User: The target is a nucleic acid/nucleotide deaminase of a polymorphic toxin system from Actinomycetes, or possibly one domain of it.

Target sequence: MRKWLDRKIEAYQEKAFKKYEEMHQTHTERPETFQPAMLNAMQGAQGHYNPADAAALSSPETAQFLGEPQAEQLRQMQELQAHGQRMKQLWDNGTDVELTVTAVEPTGITLGGQRQFAIQVQVNGLGDTYAARCVQVIPDPMMHTYGVGARFQGKVDPTNRADVGIFQKLG

Starting minibinder, 71 residues: KRKLTKEEEEKEIKELEELYKKVQIAYQTSKIGLKSSPGGDNERKKHFREKIQAFKGFLRAIERRIRQLRQ

In silico complex, binder last:
Amino acid sequence: MRKWLDRKIEAYQEKAFKKYEEMHQTHTERPETFQPAMLNAMQGAQGHYNPADAAALSSPETAQFLGEPQAEQLRQMQELQAHGQRMKQLWDNGTDVELTVTAVEPTGITLGGQRQFAIQVQVNGLGDTYAARCVQVIPDPMMHTYGVGARFQGKVDPTNRADVGIFQKLG
Amino acid sequence: KRKLTKEEEEKEIKELEELYKKVQIAYQTSKIGLKSSPGGDNERKKHFREKIQAFKGFLRAIERRIRQLRQ
Repeated sequence: MRKWLDRKIEAYQEKAFKKYEEMHQTHTERPETFQPAMLNAMQGAQGHYNPADAAALSSPETAQFLGEPQAEQLRQMQELQAHGQRMKQLWDNGTDVELTVTAVEPTGITLGGQRQFAIQVQVNGLGDTYAARCVQVIPDPMMHTYGVGARFQGKVDPTNRADVGIFQKLG
Repeated sequence: KRKLTKEEEEKEIKELEELYKKVQIAYQTSKIGLKSSPGGDNERKKHFREKIQAFKGFLRAIERRIRQLRQ
């Protein structure tokens, strides 16, 4: 149920804050040992705490995601998790095939800072060759691996030939 | 390097706490990405492992700065 994921995220935030408070108590009792580390931490924190610097850690899509209301962030995280479970099921239970990418088009949707793409592939290894459409999020640094002509290890649902997953790049 | 007034310190702490919450969400999203990566997608796993480490380091930097401001 999606409500348990909300509670899980809130629990993680609370645990992280409690851990921070414990570390804070420990370090405030030893000020002389922190002089050089304090200088480095002040410089590092100035570079890291600015919202513009946080956005520079990743893509504009990540900056957009971090600016969304918490409920929308949670919805996107839940959708990513559901997609990942479907891909794991294909990996575990699907029939092995080879895929060749024939087209890659953005859908216009972004989830968790990752752009979603519609990827057209040619499927080989089931006795015939046929076309299928895969919808997957691709982290931006991995985009170069999904060019037209790229070959991938794939999996096909044995009960639905249109249900195809793209996995490891070949070559 | 100027010393901040108490009002400036409190403002910066509040801003850092809000940033911490946002980066914590990004950290958890990256952990979902890693957990959801199937065994055959090693490049995706590497990507999320790297993001997890980067965001963990950022969270630690924010914690250190808040700690400094509170003495």

What is the site like?

Expert: It is mostly helical, with some strands and loops, and mixes nonpolar and polar side chains. The binder faces it with two helices joined by a loop. The structures and all effects on binding described here come from computation rather than measurement. Each candidate mutates the baseline, the best binder so far, and is compared with it.

User: What happens with A26R and I32V in the first helix?

Expert: Predicted binding is weaker. Binder A26 only grazes target L66, whereas arginine lies against target A56 and L57 and hydrogen bonds to target T62 and the backbones of A56 and G113. Valine keeps the isoleucine's contacts with target M77 and Q81 and adds L80. However, the binder shifts, and its losses include contacts from T29 to target F65 and from F48 to target Q114. Making room for arginine may cost more than its bonds return.

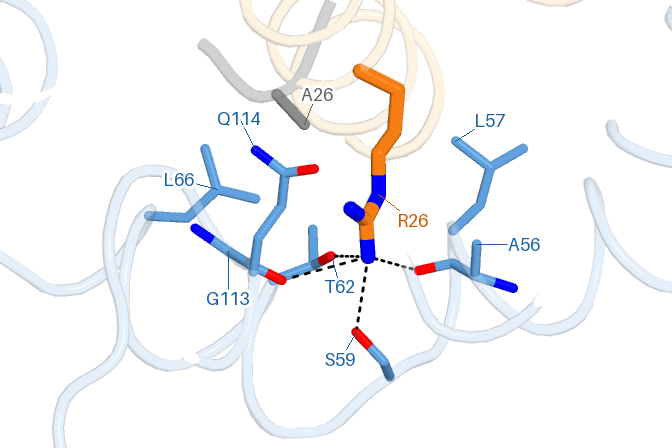
A26R is shown with the old side chain gray, the new one orange, and target residues including A56, L57 and T62 blue. The close-ups each come from a single predicted structure, whose polar contacts are dashed; the description keeps to bonds found in a majority of the models.

User: And Q28V with F48I, one in each helix?

Expert: This pair is predicted to diminish binding. Binder Q28 rests on target Y12, while valine just brushes target M77. Binder F48 meets target Q114, while isoleucine finds no lasting partner, and the pose moves. Both replacements may lack the necessary reach.

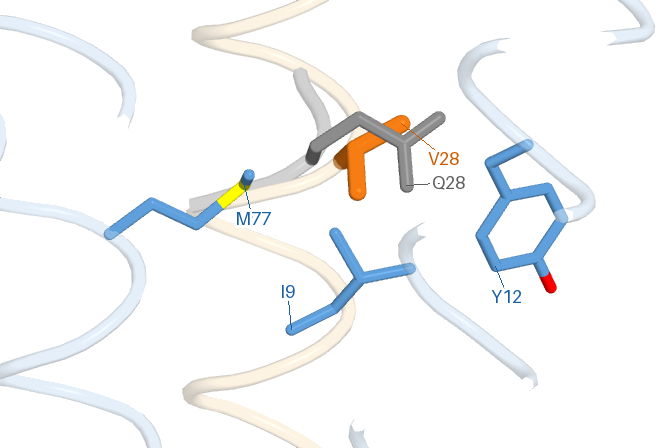
Q28V is shown with target I9, Y12 and M77.

User: How about K22M and I32N?

Expert: Predicted binding is far weaker. In the baseline's first helix, K22 skims target L66 and I32 sits against target M77 and Q81. The candidate cannot be placed reliably, so its contacts are unknown. Putting polar asparagine at a hydrophobic contact is a plausible cause, though K22M may contribute.

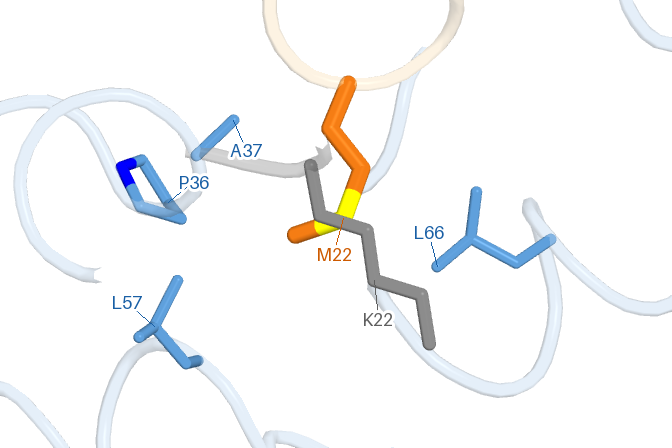
K22M appears with target P36, A37, L57 and L66.

User: What do F58L and A61L do in the second helix?

Expert: They are predicted to diminish binding. The binder's F58 ring leans on target L57, but the smaller leucine only grazes target L57 and M38. Position 61 trades a faint contact with target A45 for one with A41. The binder also shifts, separating its T29 from target M77. Lost aromatic bulk may explain the decline.

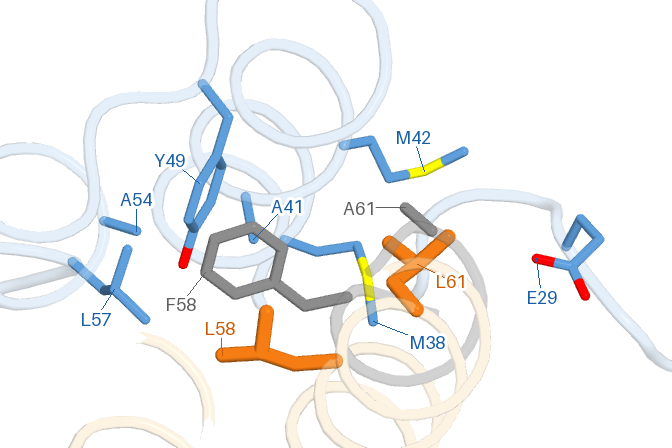
F58L and A61L are drawn with target residues including M38, A41 and L57.

User: What about Y20I and R49G?

Expert: Predicted binding is stronger, and this candidate becomes the baseline. Binder Y20, in the first helix, hardly reaches target A16, and isoleucine has no stable partner. In the second helix, neither arginine nor glycine at 49 engages the target consistently. The contacts do not explain this gain.

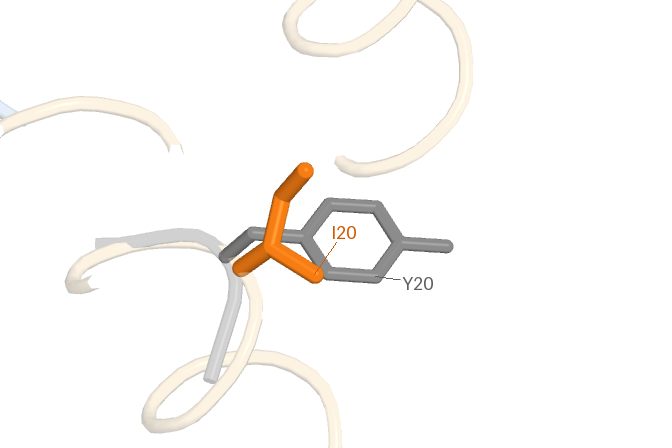
Y20I is shown with the old binder overlaid on the new pose and no target residue close enough to draw.

User: How do F48P and A54S fare?

Expert: They are predicted to diminish binding sharply. In the baseline, F48 contacts target Q114 and A54 nestles against target D53 and L57; the candidate has no dependable pose. Proline lacks a backbone amide hydrogen and may disrupt the second helix, while serine adds polarity beside a leucine. Their effects cannot be separated.

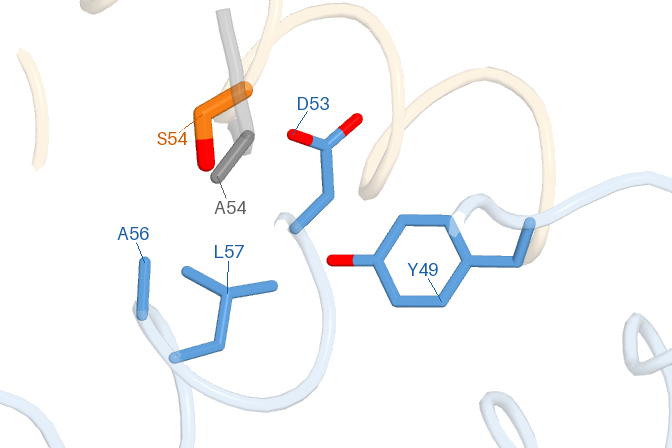
A54S is overlaid on the earlier pose beside target Y49, D53, A56 and L57.

User: And S36F alone?

Expert: It is predicted to boost binding and is carried forward. Near the end of the binder's first helix, serine contacts only target G84. With a shift in pose, phenylalanine spreads across target Q81, G84, Q85 and K88. Glycine has no side chain, so it probably leaves a hollow where the ring can lie against the carbon chains of neighbouring residues.

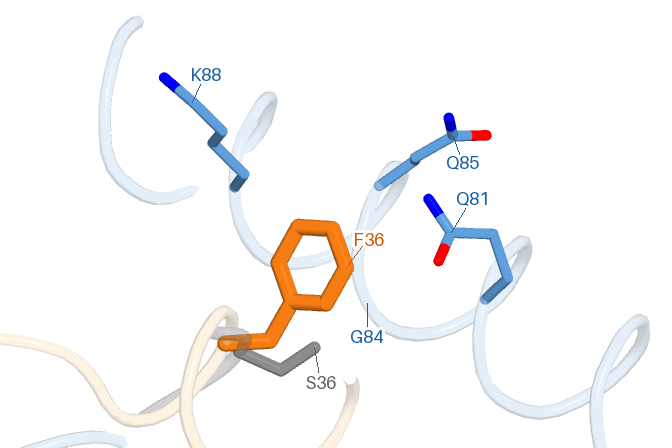
S36F is shown with target Q81, G84, Q85 and K88.

User: What comes of Q28K and K35D in the first helix?

Expert: Predicted binding is weaker. Binder position 28 skims target M77 before and after, while aspartate at 35 loses the lysine's light touch on target Q81. Binder F58 gains target Y49, but binder F36 loses target Q81. That loss may matter, since the mutated residues have little direct contact.

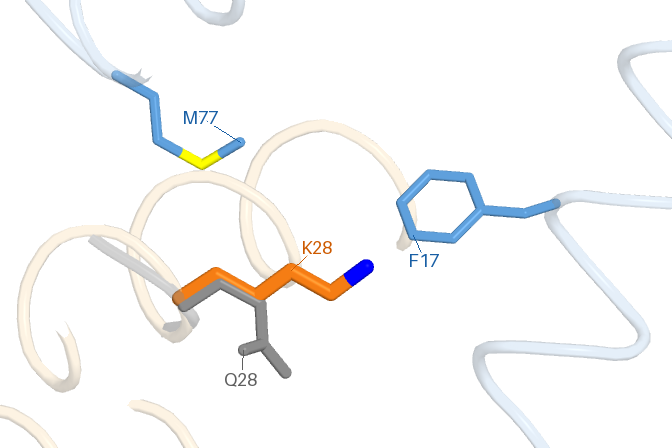
Q28K appears with target F17 and M77, with the old binder overlaid on the new pose.

User: What about L19Y with Q53I?

Expert: Predicted binding is about the same, so the baseline stays. Binder L19 rests on target M38, whereas tyrosine merely brushes target L66. Binder Q53 grazes target D53, whereas isoleucine settles against target Y20. The pose shifts, and binder R64 gains a hydrogen bond to target H48. Gains and losses appear to cancel.

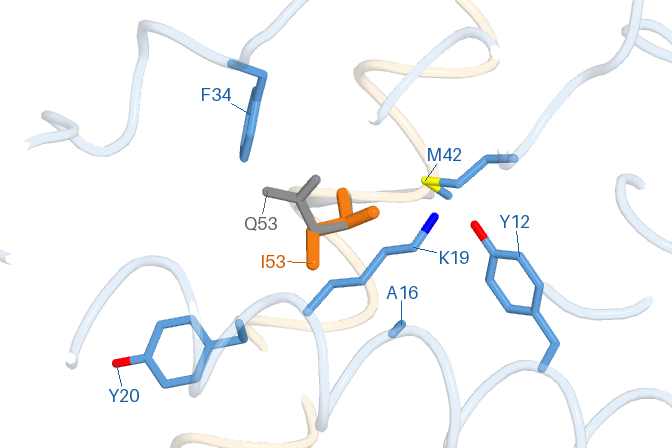
Q53I is drawn with target residues including A16, K19 and Y20, with the old binder overlaid on the new pose.

User: And E9K with G39P?

Expert: Together they are predicted to boost binding, and both enter the baseline. Position 9 in the first helix has no persistent target contact either way. In the binder's loop, G39 scarcely meets target Q168, while proline lies against target W91. Proline suits aromatic faces and may stiffen the loop, although a longer-range charge effect from E9K remains possible.

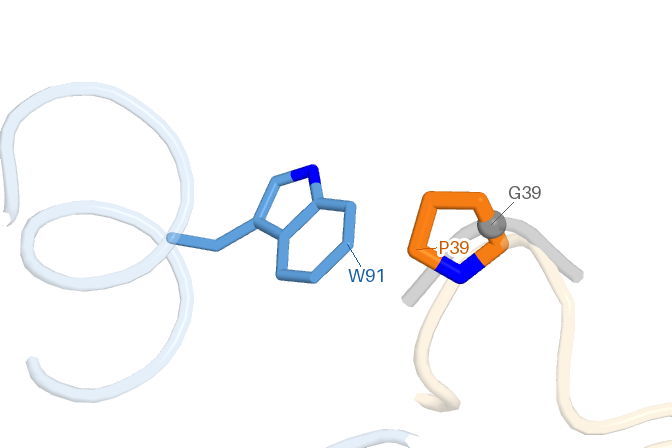
G39P is shown beside target W91.

User: What do F48Y and K56T do in the second helix?

Expert: Predicted binding is essentially unchanged, and neither is kept. Tyrosine preserves the ring's contacts with target Q114 and P139 and adds a hydrogen bond to Q114. Threonine gives up the lysine's marginal contact with target I9, and binder T29 loses target F65. The new bond may only repay these losses or the cost of shedding water.

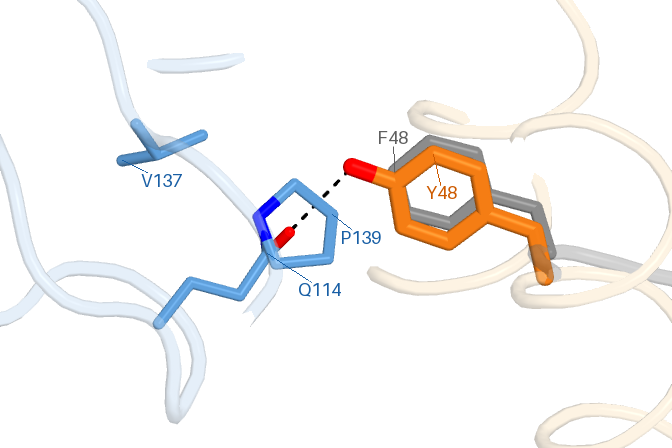
F48Y appears with target Q114, V137 and P139.

User: How about P38V and H47W?

Expert: Predicted binding holds roughly level, leaving the baseline in place. In the loop, valine keeps the proline's contact with target F167 and adds W91. In the second helix, tryptophan keeps the histidine's contacts with target P139 and P141 and adds Q114. Binder K51 gains a hydrogen bond to the backbone of target A56, but binder I32 and F48 lose target L80 and P139, respectively, perhaps offsetting the additions.

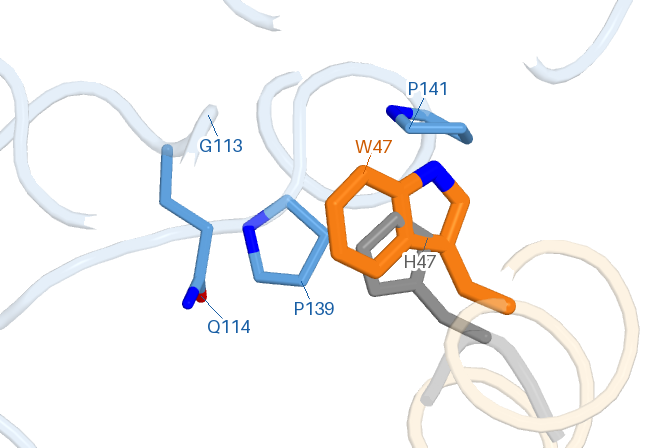
H47W is shown with target G113, Q114, P139 and P141.

User: What happens with I32P and A61L?

Expert: Predicted binding is much weaker. Binder I32 spans target M77, L80 and Q81, while proline retains only Q81. Binder A61 lightly touches target A41 and Y49, while leucine reaches target M42. Binder T29 gains target M77, but binder F36 loses target Q81. Proline probably both removes hydrophobic contact and distorts the first helix, though A61L may share the blame.

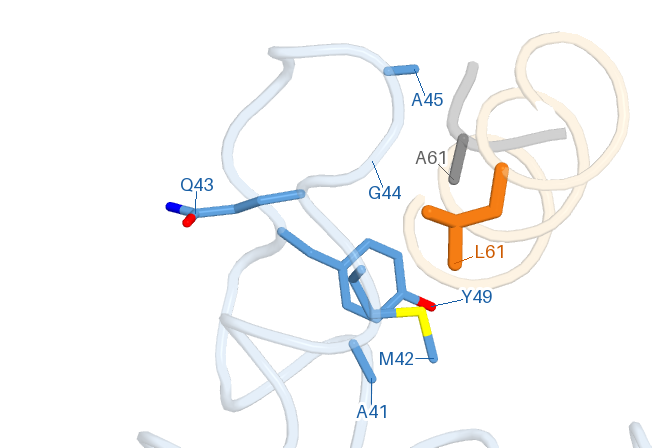
A61L is drawn with target residues including A41, M42 and Y49.

User: And E63R?

Expert: It leaves predicted binding much as it is and is not adopted. The glutamate in the binder's second helix just skims target L5, and arginine has no regular partner, so charge here seems to matter little.

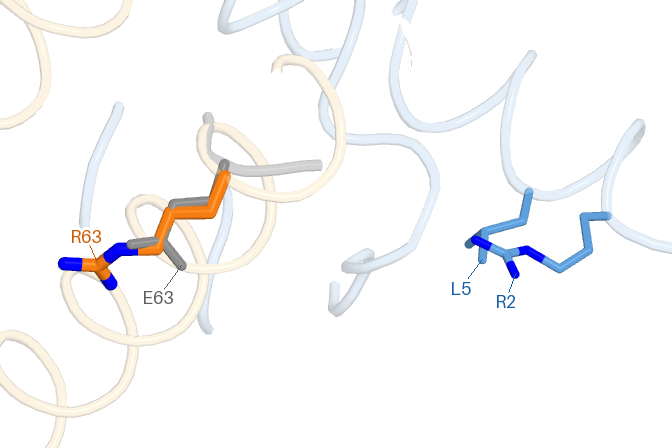
E63R appears with target R2 and L5.

User: What about P39W with F55M?

Expert: This candidate is predicted to diminish binding. In the loop, proline meets only target W91, while tryptophan also reaches target M87, K88 and F167. In the second helix, binder F55 bridges target L57, T62 and L66, but methionine holds only L57. Losing that ring, the proline's rigidity, or both may outweigh the broader loop contact.

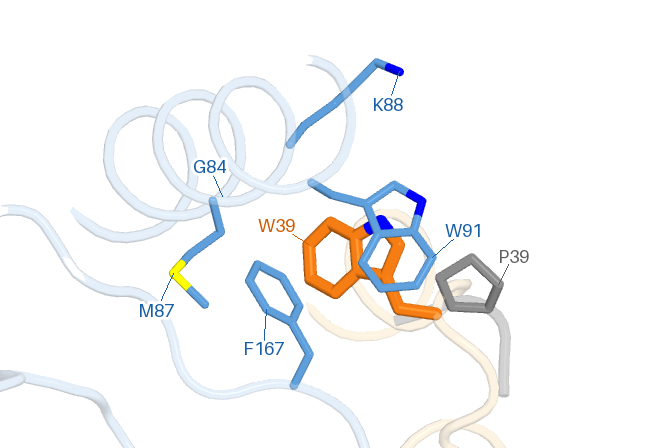
P39W is shown with target G84, M87, K88, W91 and F167.

User: Which design is best overall?

Expert: The one carrying E9K, Y20I, S36F, G39P and R49G. Its predicted binding is far stronger than the starting binder's, and its interface is modelled with confidence.

Final sequence: KRKLTKEEKEKEIKELEELIKKVQIAYQTSKIGLKFSPPGDNERKKHFGEKIQAFKGFLRAIERRIRQLRQ

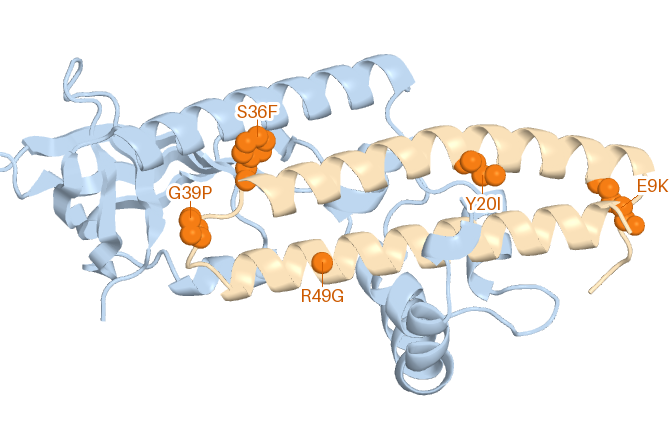
The whole final complex shows the target in pale blue, the binder in pale orange, and side chains that differ from the start as orange spheres.

User: What does this target want from a binder?

Expert: The predictions favor broad nonpolar contact from both helices and the loop. In the first helix, that means isoleucine at 32 against target M77, L80 and Q81, and an aromatic ring at 36 over target G84, the only gain traced to a single mutation. In the loop, prolines at 38 and 39 meet target F167 and W91.

In the second helix, they favor phenylalanine or tyrosine at 48 by target Q114 and P139, and a small alanine at 54 with phenylalanines at 55 and 58 around target L57. Binder R44 and K51 add modelled hydrogen bonds to target Y146 and T62, though no candidate tests them.

The predictions disfavor proline at helical positions 32 and 48, a polar residue at 32, loss of the second helix's phenylalanine rings, and perhaps bulk at 26, each inferred from paired mutations. Extra contacts at one position appear to bring little when established ones are lost elsewhere.